A phenylalanine on a β-strand, beside a helix bearing lysines and a second phenylalanine, marks the site considered here. The target is a HicA family toxin of a type II toxin-antitoxin system from an unclassified Methanoculleus, and the binder is a 124-residue nanobody.

Target sequence: MSRRPANRKARYHQISSTRSISLPRHPVVSGFETIKALKKLGFSFLRQVGSHVQMRKVVEGRRLRVTIPLHDELSTATLNTIVTDVAEFEGMTKEQIYDLLR

Starting nanobody: QVQLQESGGGLVQAGGSLRLSCAASGRLDDDYEMGWFRQAPGKEREFVAAVTFIFDYTYYADSVKGRFTISRDNAKNTVFLQMNSLKPEDTAVYYCAGTRRFRISETEEYYSYWGKGTQVTVSS

A model of the two together, with the target as the first chain:
Amino acid sequence: MSRRPANRKARYHQISSTRSISLPRHPVVSGFETIKALKKLGFSFLRQVGSHVQMRKVVEGRRLRVTIPLHDELSTATLNTIVTDVAEFEGMTKEQIYDLLR
Amino acid sequence: QVQLQESGGGLVQAGGSLRLSCAASGRLDDDYEMGWFRQAPGKEREFVAAVTFIFDYTYYADSVKGRFTISRDNAKNTVFLQMNSLKPEDTAVYYCAGTRRFRISETEEYYSYWGKGTQVTVSS
């Protein structure tokens, strides 16, 4: 029911220009793709506030609320924040979460 | 691309009901948001109702809340608009619209696919 204006848009794209053995690859993903991955992890729709979707998961008295901007391409900073919070909550590595976004 | 075809329009007395259908020519997976817009003569096309497929989240224009219900049948790629307690001011051409990239927005510019429309006329 609540309708709120969008307050943040960020775009981030990490390009590997080298054949570095240790350079990590970060996916370029949309807000929609992130929402789909979180739904597969058991997060549920909570509300939309402006151009941001909030999702929540509750497990054994613990809960995590995640805010996902509805952008065609999430900034690396935004995506890393989401991935970090979800990984900690799920007891997974960040790499495992990034793999779900591919 | 996806083609949309509305049906179910017609003439009805005020207070009556109609059910509109929108059949899609292609698969409507969870990526889709589908909605209904309407345009009365001499007026701008306006939002009526929409459903996001990934959440089955529905939302409505204030003018139709409590009277109209949007729903879908995943097995048949069909979206419905149940219109109850119809009023003369509901008279319009009703358009089914869709997009693969949902935004949960009443703005018609976010919708990529449009049907040709079906006339609904509510007599007093």
């Amino acid at each position: 029911m609540s309708r709120r204006p969008a307050n943040r848009k960020a775009r981030y794209h990490q390009i590997s220009s080298t054949r570095s053995i240790s350079l990590p690859r970060h996916p370029v993903v949309s807000g929609f793709e992130t929402i789909k991955a979180l739904k597969k992890l058991g997060f549920s729709f909570l509300r939309q506030v402006g151009s941001h979707v909030q999702m929540r998961k509750v497990v054994e008295g613990r809960r995590l609320r995640v805010t996902i901007p509805l952008h065609d391409e999430l900034s690396t900073a935004t995506l890393n924040t989401i991935v970090t919070d979800v990984a900690e909550f799920e007891g997974m590595t960040k790499e495992q979460i990034y793999d779900l976004l591919r | 691309q996806v083609q949309l075809q509305e049906s179910g329009g017609g003439l009805v007395q005020a207070g009556g009901s109609l059910r509109l259908s929108c059949a899609a020519s292609g698969r409507l997976d969870d990526d889709y948001e589908m909605g209904w817009f309407r345009q009365a003569p001499g007026k701008e096309r306006e939002f009526v109702a929409a459903v996001t497929f990934i959440f089955d989240y529905t939302y409505y224009a204030d003018s139709v809340k409590g009277r109209f219900t949007i729903s879908r049948d995943n097995a048949k790629n069909t979206v419905f608009l149940q219109m109850n307690s119809l009023k003369p001011e509901d008279t319009a051409v009703y358009y089914c619209a869709g997009t693969r990239r949902f935004r949960i927005s009443e703005t018609e510019e976010y919708y990529s696919y449009w049907g040709k429309g079906t006339q609904v006329t509510v007599s007093s």

Every structure and every effect on binding described here comes from computation, not experiment. Numbering runs sequentially along each chain rather than by an antibody scheme, and all substitutions are in the binder. The starting design has no reliable placement on the target.

## Variant 1

Does F to I at position 55, in CDR2, make the nanobody bind more tightly?

Result: No; predicted binding is weaker, so F55 stays. Neither model is certain enough for contacts to explain why.

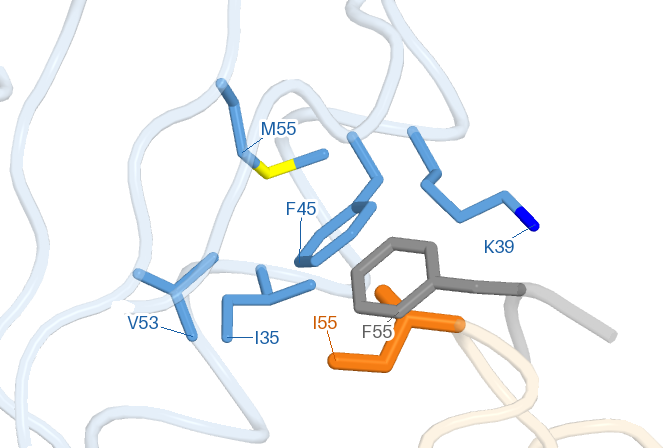
F to I at position 55 near target I35, K39, F45 and M55, with the old side chain gray, the new one orange and target residues blue. Dashes in these pictures mark polar contacts in a single prediction; the text goes by what most predictions agree on, which may be fewer bonds.

## Variant 2

With E to W at position 106, in CDR3, is binding stronger or weaker?

Result: Weaker, by prediction. The nanobody still lacks a dependable placement, leaving the cause open.

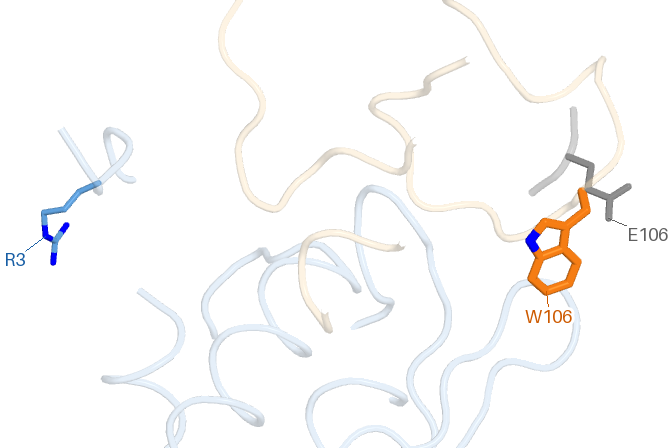
E to W at position 106, with target R3.

## Variant 3

Does T to V at position 52, in CDR2, help the nanobody hold on more tightly?

Result: Seemingly yes, in the model, and this becomes the best design so far. The nanobody now has a defined pose, yet V52 makes no consistent target contact. Replacing a hydroxyl with a methyl may act indirectly, through the loop's shape.

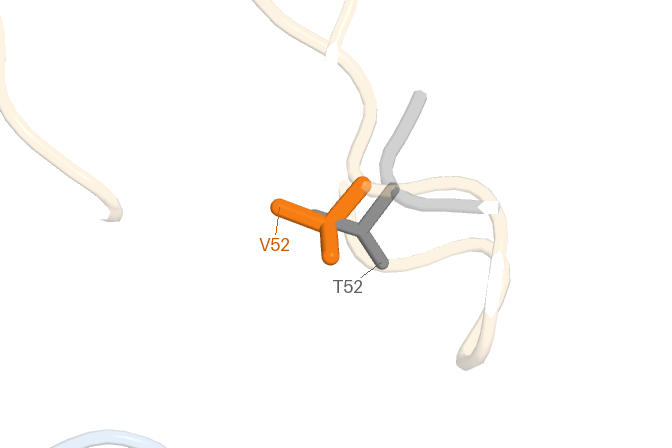
T to V at position 52, with no target residue near enough to draw.

## Variant 4

In CDR3, R101 hydrogen-bonds to target S30 and rests against target F32. Would R to Y at position 101 improve the design?

Result: No, it is a lateral change in predicted binding, and R101 stays. The pose shifts, and tyrosine keeps only the F32 contact. Ring packing may offset the lost hydrogen bond.

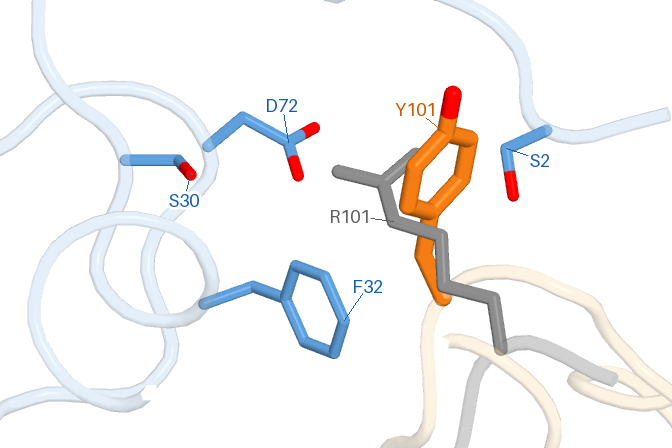
R to Y at position 101, with target S2, S30, F32 and D72.

## Variant 5

In CDR2, Y57 lies against target F45. Does Y to Q at position 57 strengthen binding?

Result: No, predicted binding gets far weaker. The placement becomes uncertain, suggesting that a flexible amide cannot replace a ring against F45.

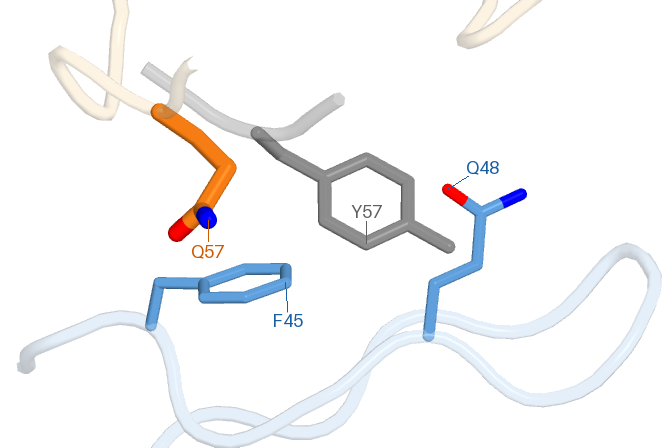
Y to Q at position 57, with target F45 and Q48.

## Variant 6

In CDR1, D31 touches target F32 and forms a salt bridge with target K36. Is D to V at position 31 better, worse or the same?

Result: Worse, as computed, with no reliable pose. A branched, nonpolar side chain may be a poor neighbor for the lysine's charge.

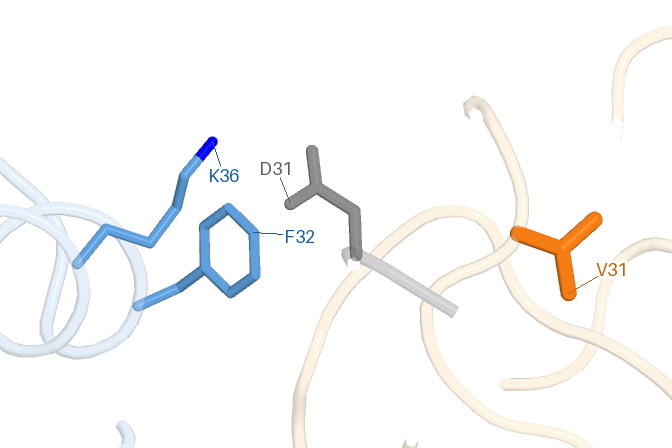
D to V at position 31, laid onto the earlier pose, with target F32 and K36.

## Variant 7

In CDR3, I104 contacts target Q48 and L70. Does I to W at position 104 give tighter binding?

Result: Yes, predicted binding is much tighter, and W104 joins V52 in the best design so far. Tryptophan keeps both contacts and also reaches target F45 and V53. Elsewhere, binder D30 gains a salt bridge with target K39, and binder F102 meets target K36. The broad indole probably covers a largely hydrophobic patch that isoleucine cannot span, helping the loops settle.

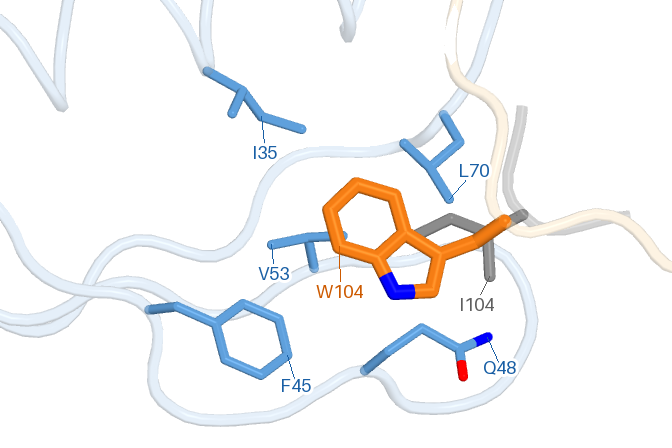
I to W at position 104, with target F45, Q48, V53 and L70.

## Variant 8

Binder D31 still touches target F32 and pairs with target K36. Which word fits binding after D to F at position 31, stronger or weaker?

Result: Far weaker, by prediction. No clear pose emerges; the bulky ring may crowd this spot while offering K36 no polar partner.

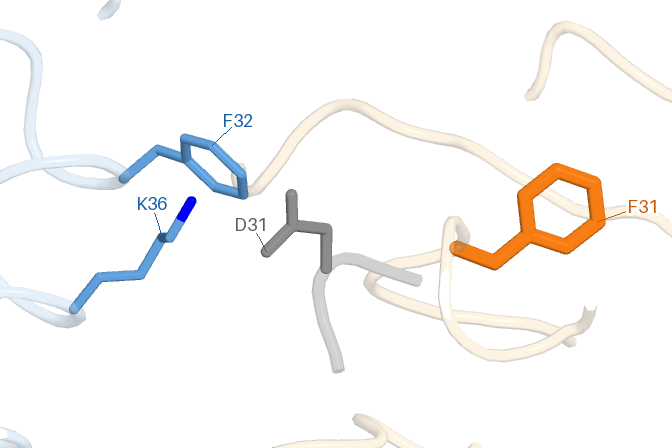
D to F at position 31, laid onto the earlier pose, with target F32 and K36.

## Variant 9

Does D to T at position 31, replacing that same partner of target F32 and K36, tighten the hold?

Result: Seemingly not; the modelled grip loosens. The nanobody sits differently, and T31 has no lasting target contact. Polarity alone appears insufficient, perhaps because threonine, like valine, branches close to the backbone.

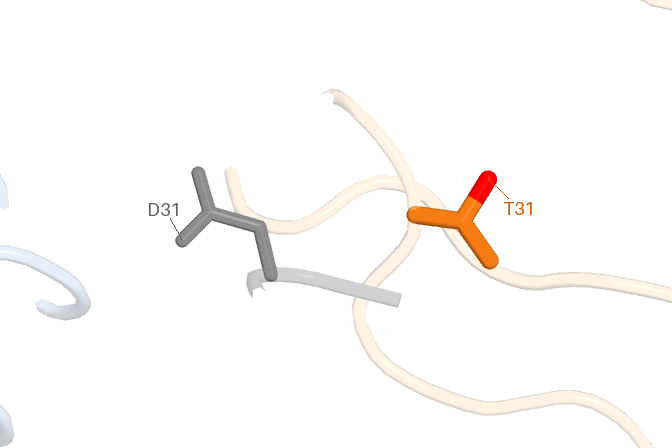
D to T at position 31, with the old binder laid onto the new pose and no target residue near enough to draw.

## Variant 10

In CDR3, R103 forms a salt bridge with target D72. Would R to L at position 103 be an improvement?

Result: No, a large predicted setback. Leucine cannot pair with a carboxylate, which may explain why the nanobody loses its defined placement.

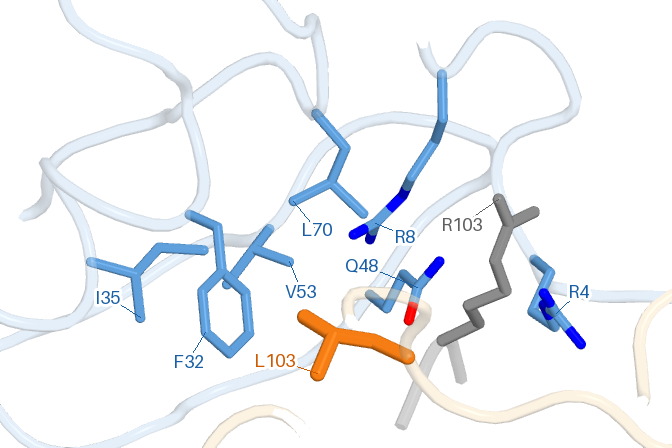
R to L at position 103, with target residues including F32, I35, Q48 and L70.

## Variant 11

Does D to N at position 31, removing the charge beside target F32 and K36, strengthen binding?

Result: No, predicted binding stays about the same, and D31 is retained. Asparagine keeps the F32 contact without the salt bridge, while binder F55 loses touch with target K39. Since V, F and T all do worse, aspartate's compact polar shape seems to matter more than its charge.

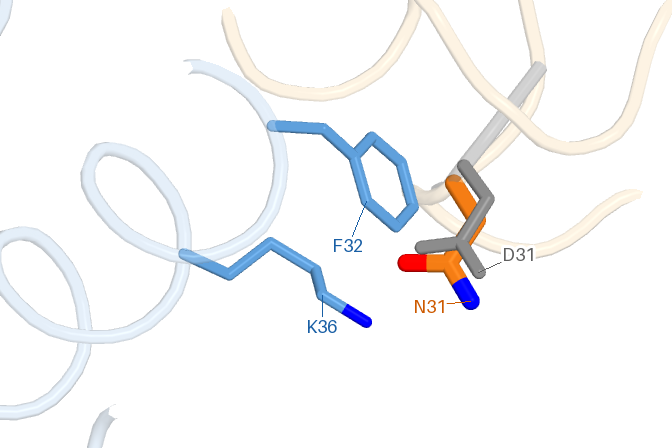
D to N at position 31, with target F32 and K36.

## Variant 12

Binder R101 now forms a salt bridge with target E33, besides contacting target S30 and F32. Is R to L at position 101 better, worse or the same?

Result: Far worse in the prediction, with no trustworthy pose. Leucine can make neither polar interaction and probably offers too little packing in return.

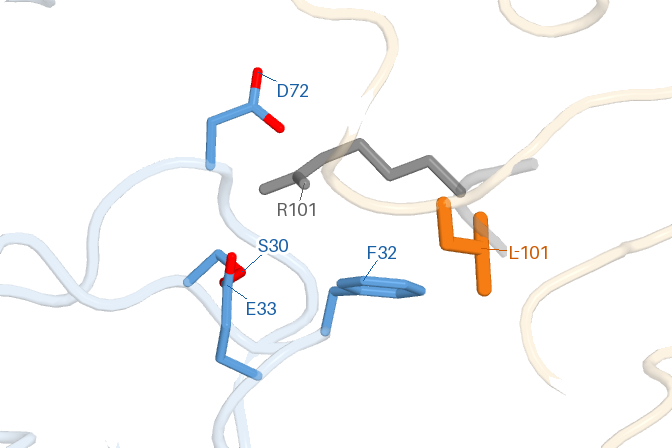
R to L at position 101, laid onto the earlier pose, with target S30, F32, E33 and D72.

## Variant 13

In CDR2, I54 nestles against target K36 and K39, with a backbone hydrogen bond to K39. Does I to W at position 54 give tighter binding?

Result: No; computed binding is much weaker. The placement turns uncertain, possibly because the indole is too large to fit by the lysines while preserving that bond.

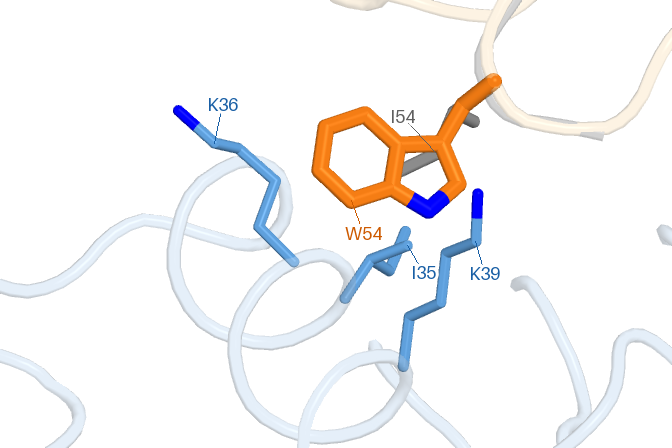
I to W at position 54, laid onto the earlier pose, with target I35, K36 and K39.

## Variant 14

Y to P at position 57 removes the aromatic ring resting on target F45. Is binding stronger or weaker?

Result: Much weaker, as modelled, and without a settled pose. Proline lacks a flat aromatic face and may also distort the backbone.

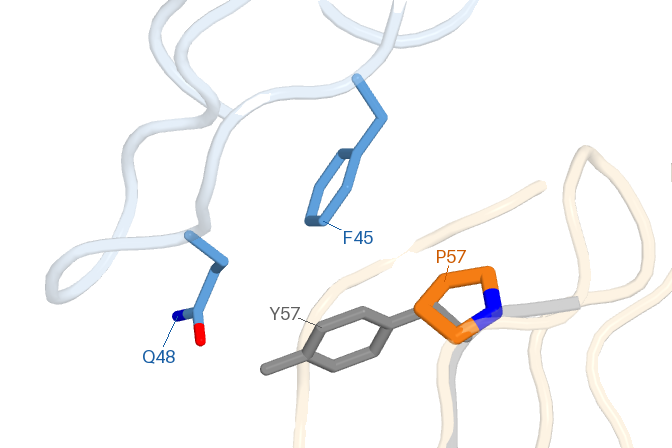
Y to P at position 57, laid onto the earlier pose, with target F45 and Q48.

## Variant 15

Binder W104 spans target F45, Q48, V53 and L70. Does W to N at position 104 give a firmer hold?

Result: Seemingly not; the predicted grip loosens greatly. No reliable placement remains, probably because a small amide leaves the hydrophobic patch uncovered.

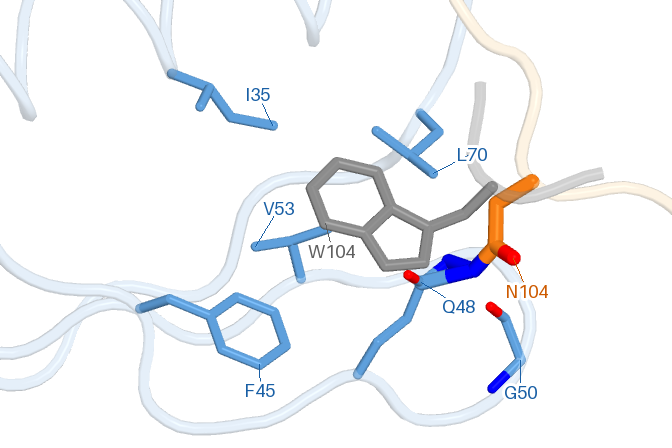
W to N at position 104, with target F45, Q48, V53 and L70.

## Variant 16

Binder Y57 still leans on target F45. Would Y to H at position 57 improve on the best design so far?

Result: Yes, a predicted improvement, and H57 is carried forward. Histidine also contacts F45, which, given the glutamine and proline results, suggests that an aromatic ring matters here. The contacts do not explain its advantage over tyrosine.

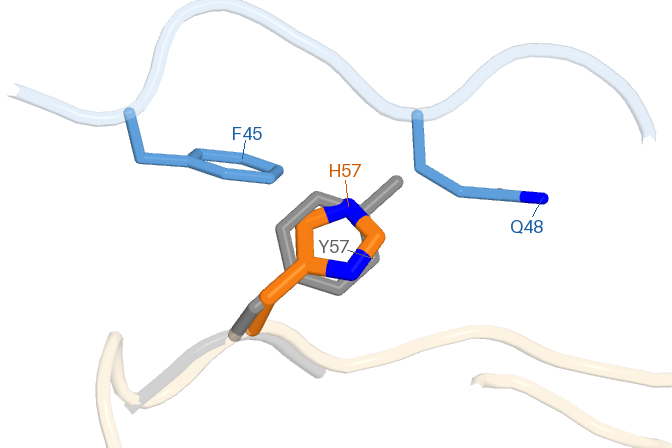
Y to H at position 57, with target F45 and Q48.

## Variant 17

W to I at position 104 restores the original residue where tryptophan touches target F45, Q48, V53 and L70. Does this strengthen binding?

Result: No, computed binding gets far weaker. Isoleucine reaches only Q48 and L70; binder D30 loses its salt bridge with target K39, and binder F102 parts from target K36. This mirrors variant 7, supporting the idea that tryptophan seats the wider interface.

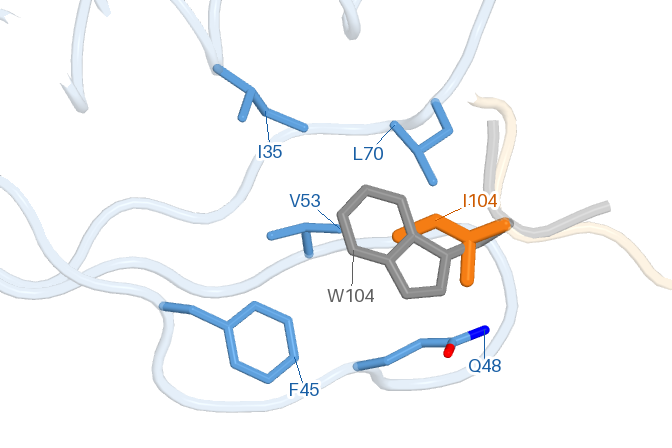
W to I at position 104, with target F45, Q48, V53 and L70.

## Variant 18

Binder R101 engages target S30, F32 and E33. With W104 and H57 present, is R to Y at position 101 better, worse or the same?

Result: Far worse, by prediction. Tyrosine touches target R8 and F32 but loses both polar links, and binder F102 loses contact with target K36. The same substitution is neutral in variant 4, perhaps because that earlier design has no E33 salt bridge to lose.

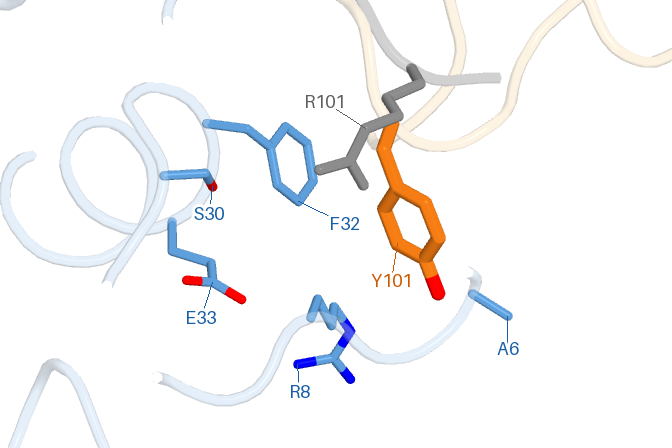
R to Y at position 101, with target R8, S30, F32 and E33.

## Variant 19

R to K at position 101 keeps a positive charge where arginine meets target S30, F32 and E33. Does this variant bind more tightly?

Result: No; predicted binding is weaker. Lysine retains only the F32 contact, suggesting that reaching both S30 and E33 takes arginine's broad guanidinium group.

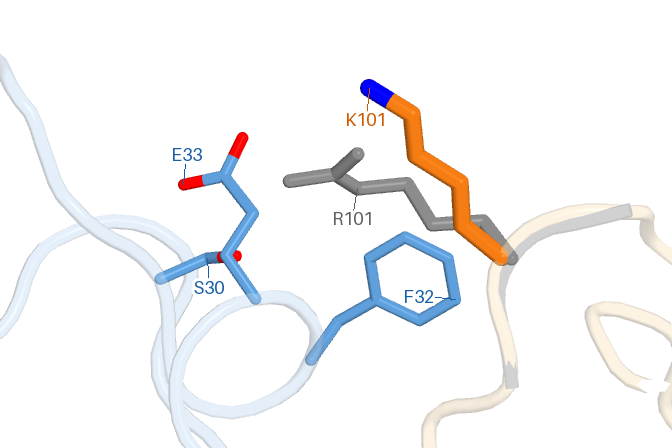
R to K at position 101, with target S30, F32 and E33.

## What does this target want from a binder?

The overall best is variant 16, combining T to V at position 52, Y to H at position 57 and I to W at position 104. Its predicted binding is far better than the starting design's, and its interface is confidently modelled.

Final nanobody: QVQLQESGGGLVQAGGSLRLSCAASGRLDDDYEMGWFRQAPGKEREFVAAVVFIFDHTYYADSVKGRFTISRDNAKNTVFLQMNSLKPEDTAVYYCAGTRRFRWSETEEYYSYWGKGTQVTVSS

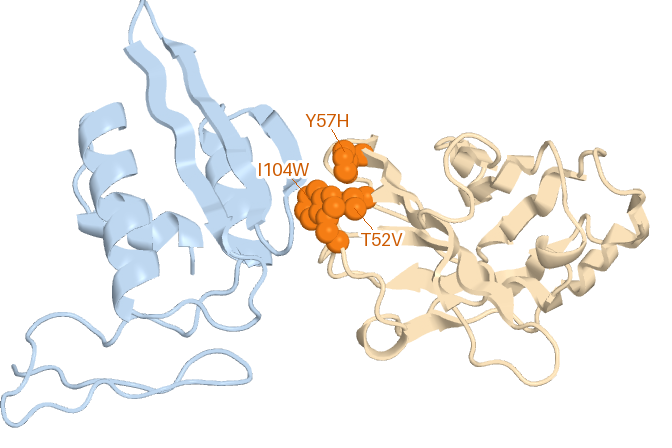
The final complex, with the target pale blue, the binder pale orange and side chains that differ from the start as orange spheres.

The predictions favor aromatic side chains around target F45: a large one, binder W104, extending to target Q48, V53 and L70; a compact one, binder H57; and binder F55, which also touches target I35, K39 and M55. They favor arginine at binder position 101, for target S30, F32 and E33, and at 103, for target D72.

Along the target's helix, the models prefer a compact polar D or N at binder position 31, and isoleucine over tryptophan at 54. Binder D30 pairs with target K39, and binder F102 covers target F32, I35 and K36, though neither is tested by substitution. Binder V52 appears to help indirectly.

The predictions argue against shrinking the side chain at binder position 104, losing the aromatic rings at 55 or 57, replacing either arginine (even with lysine at 101), and placing bulky or β-branched residues at 31.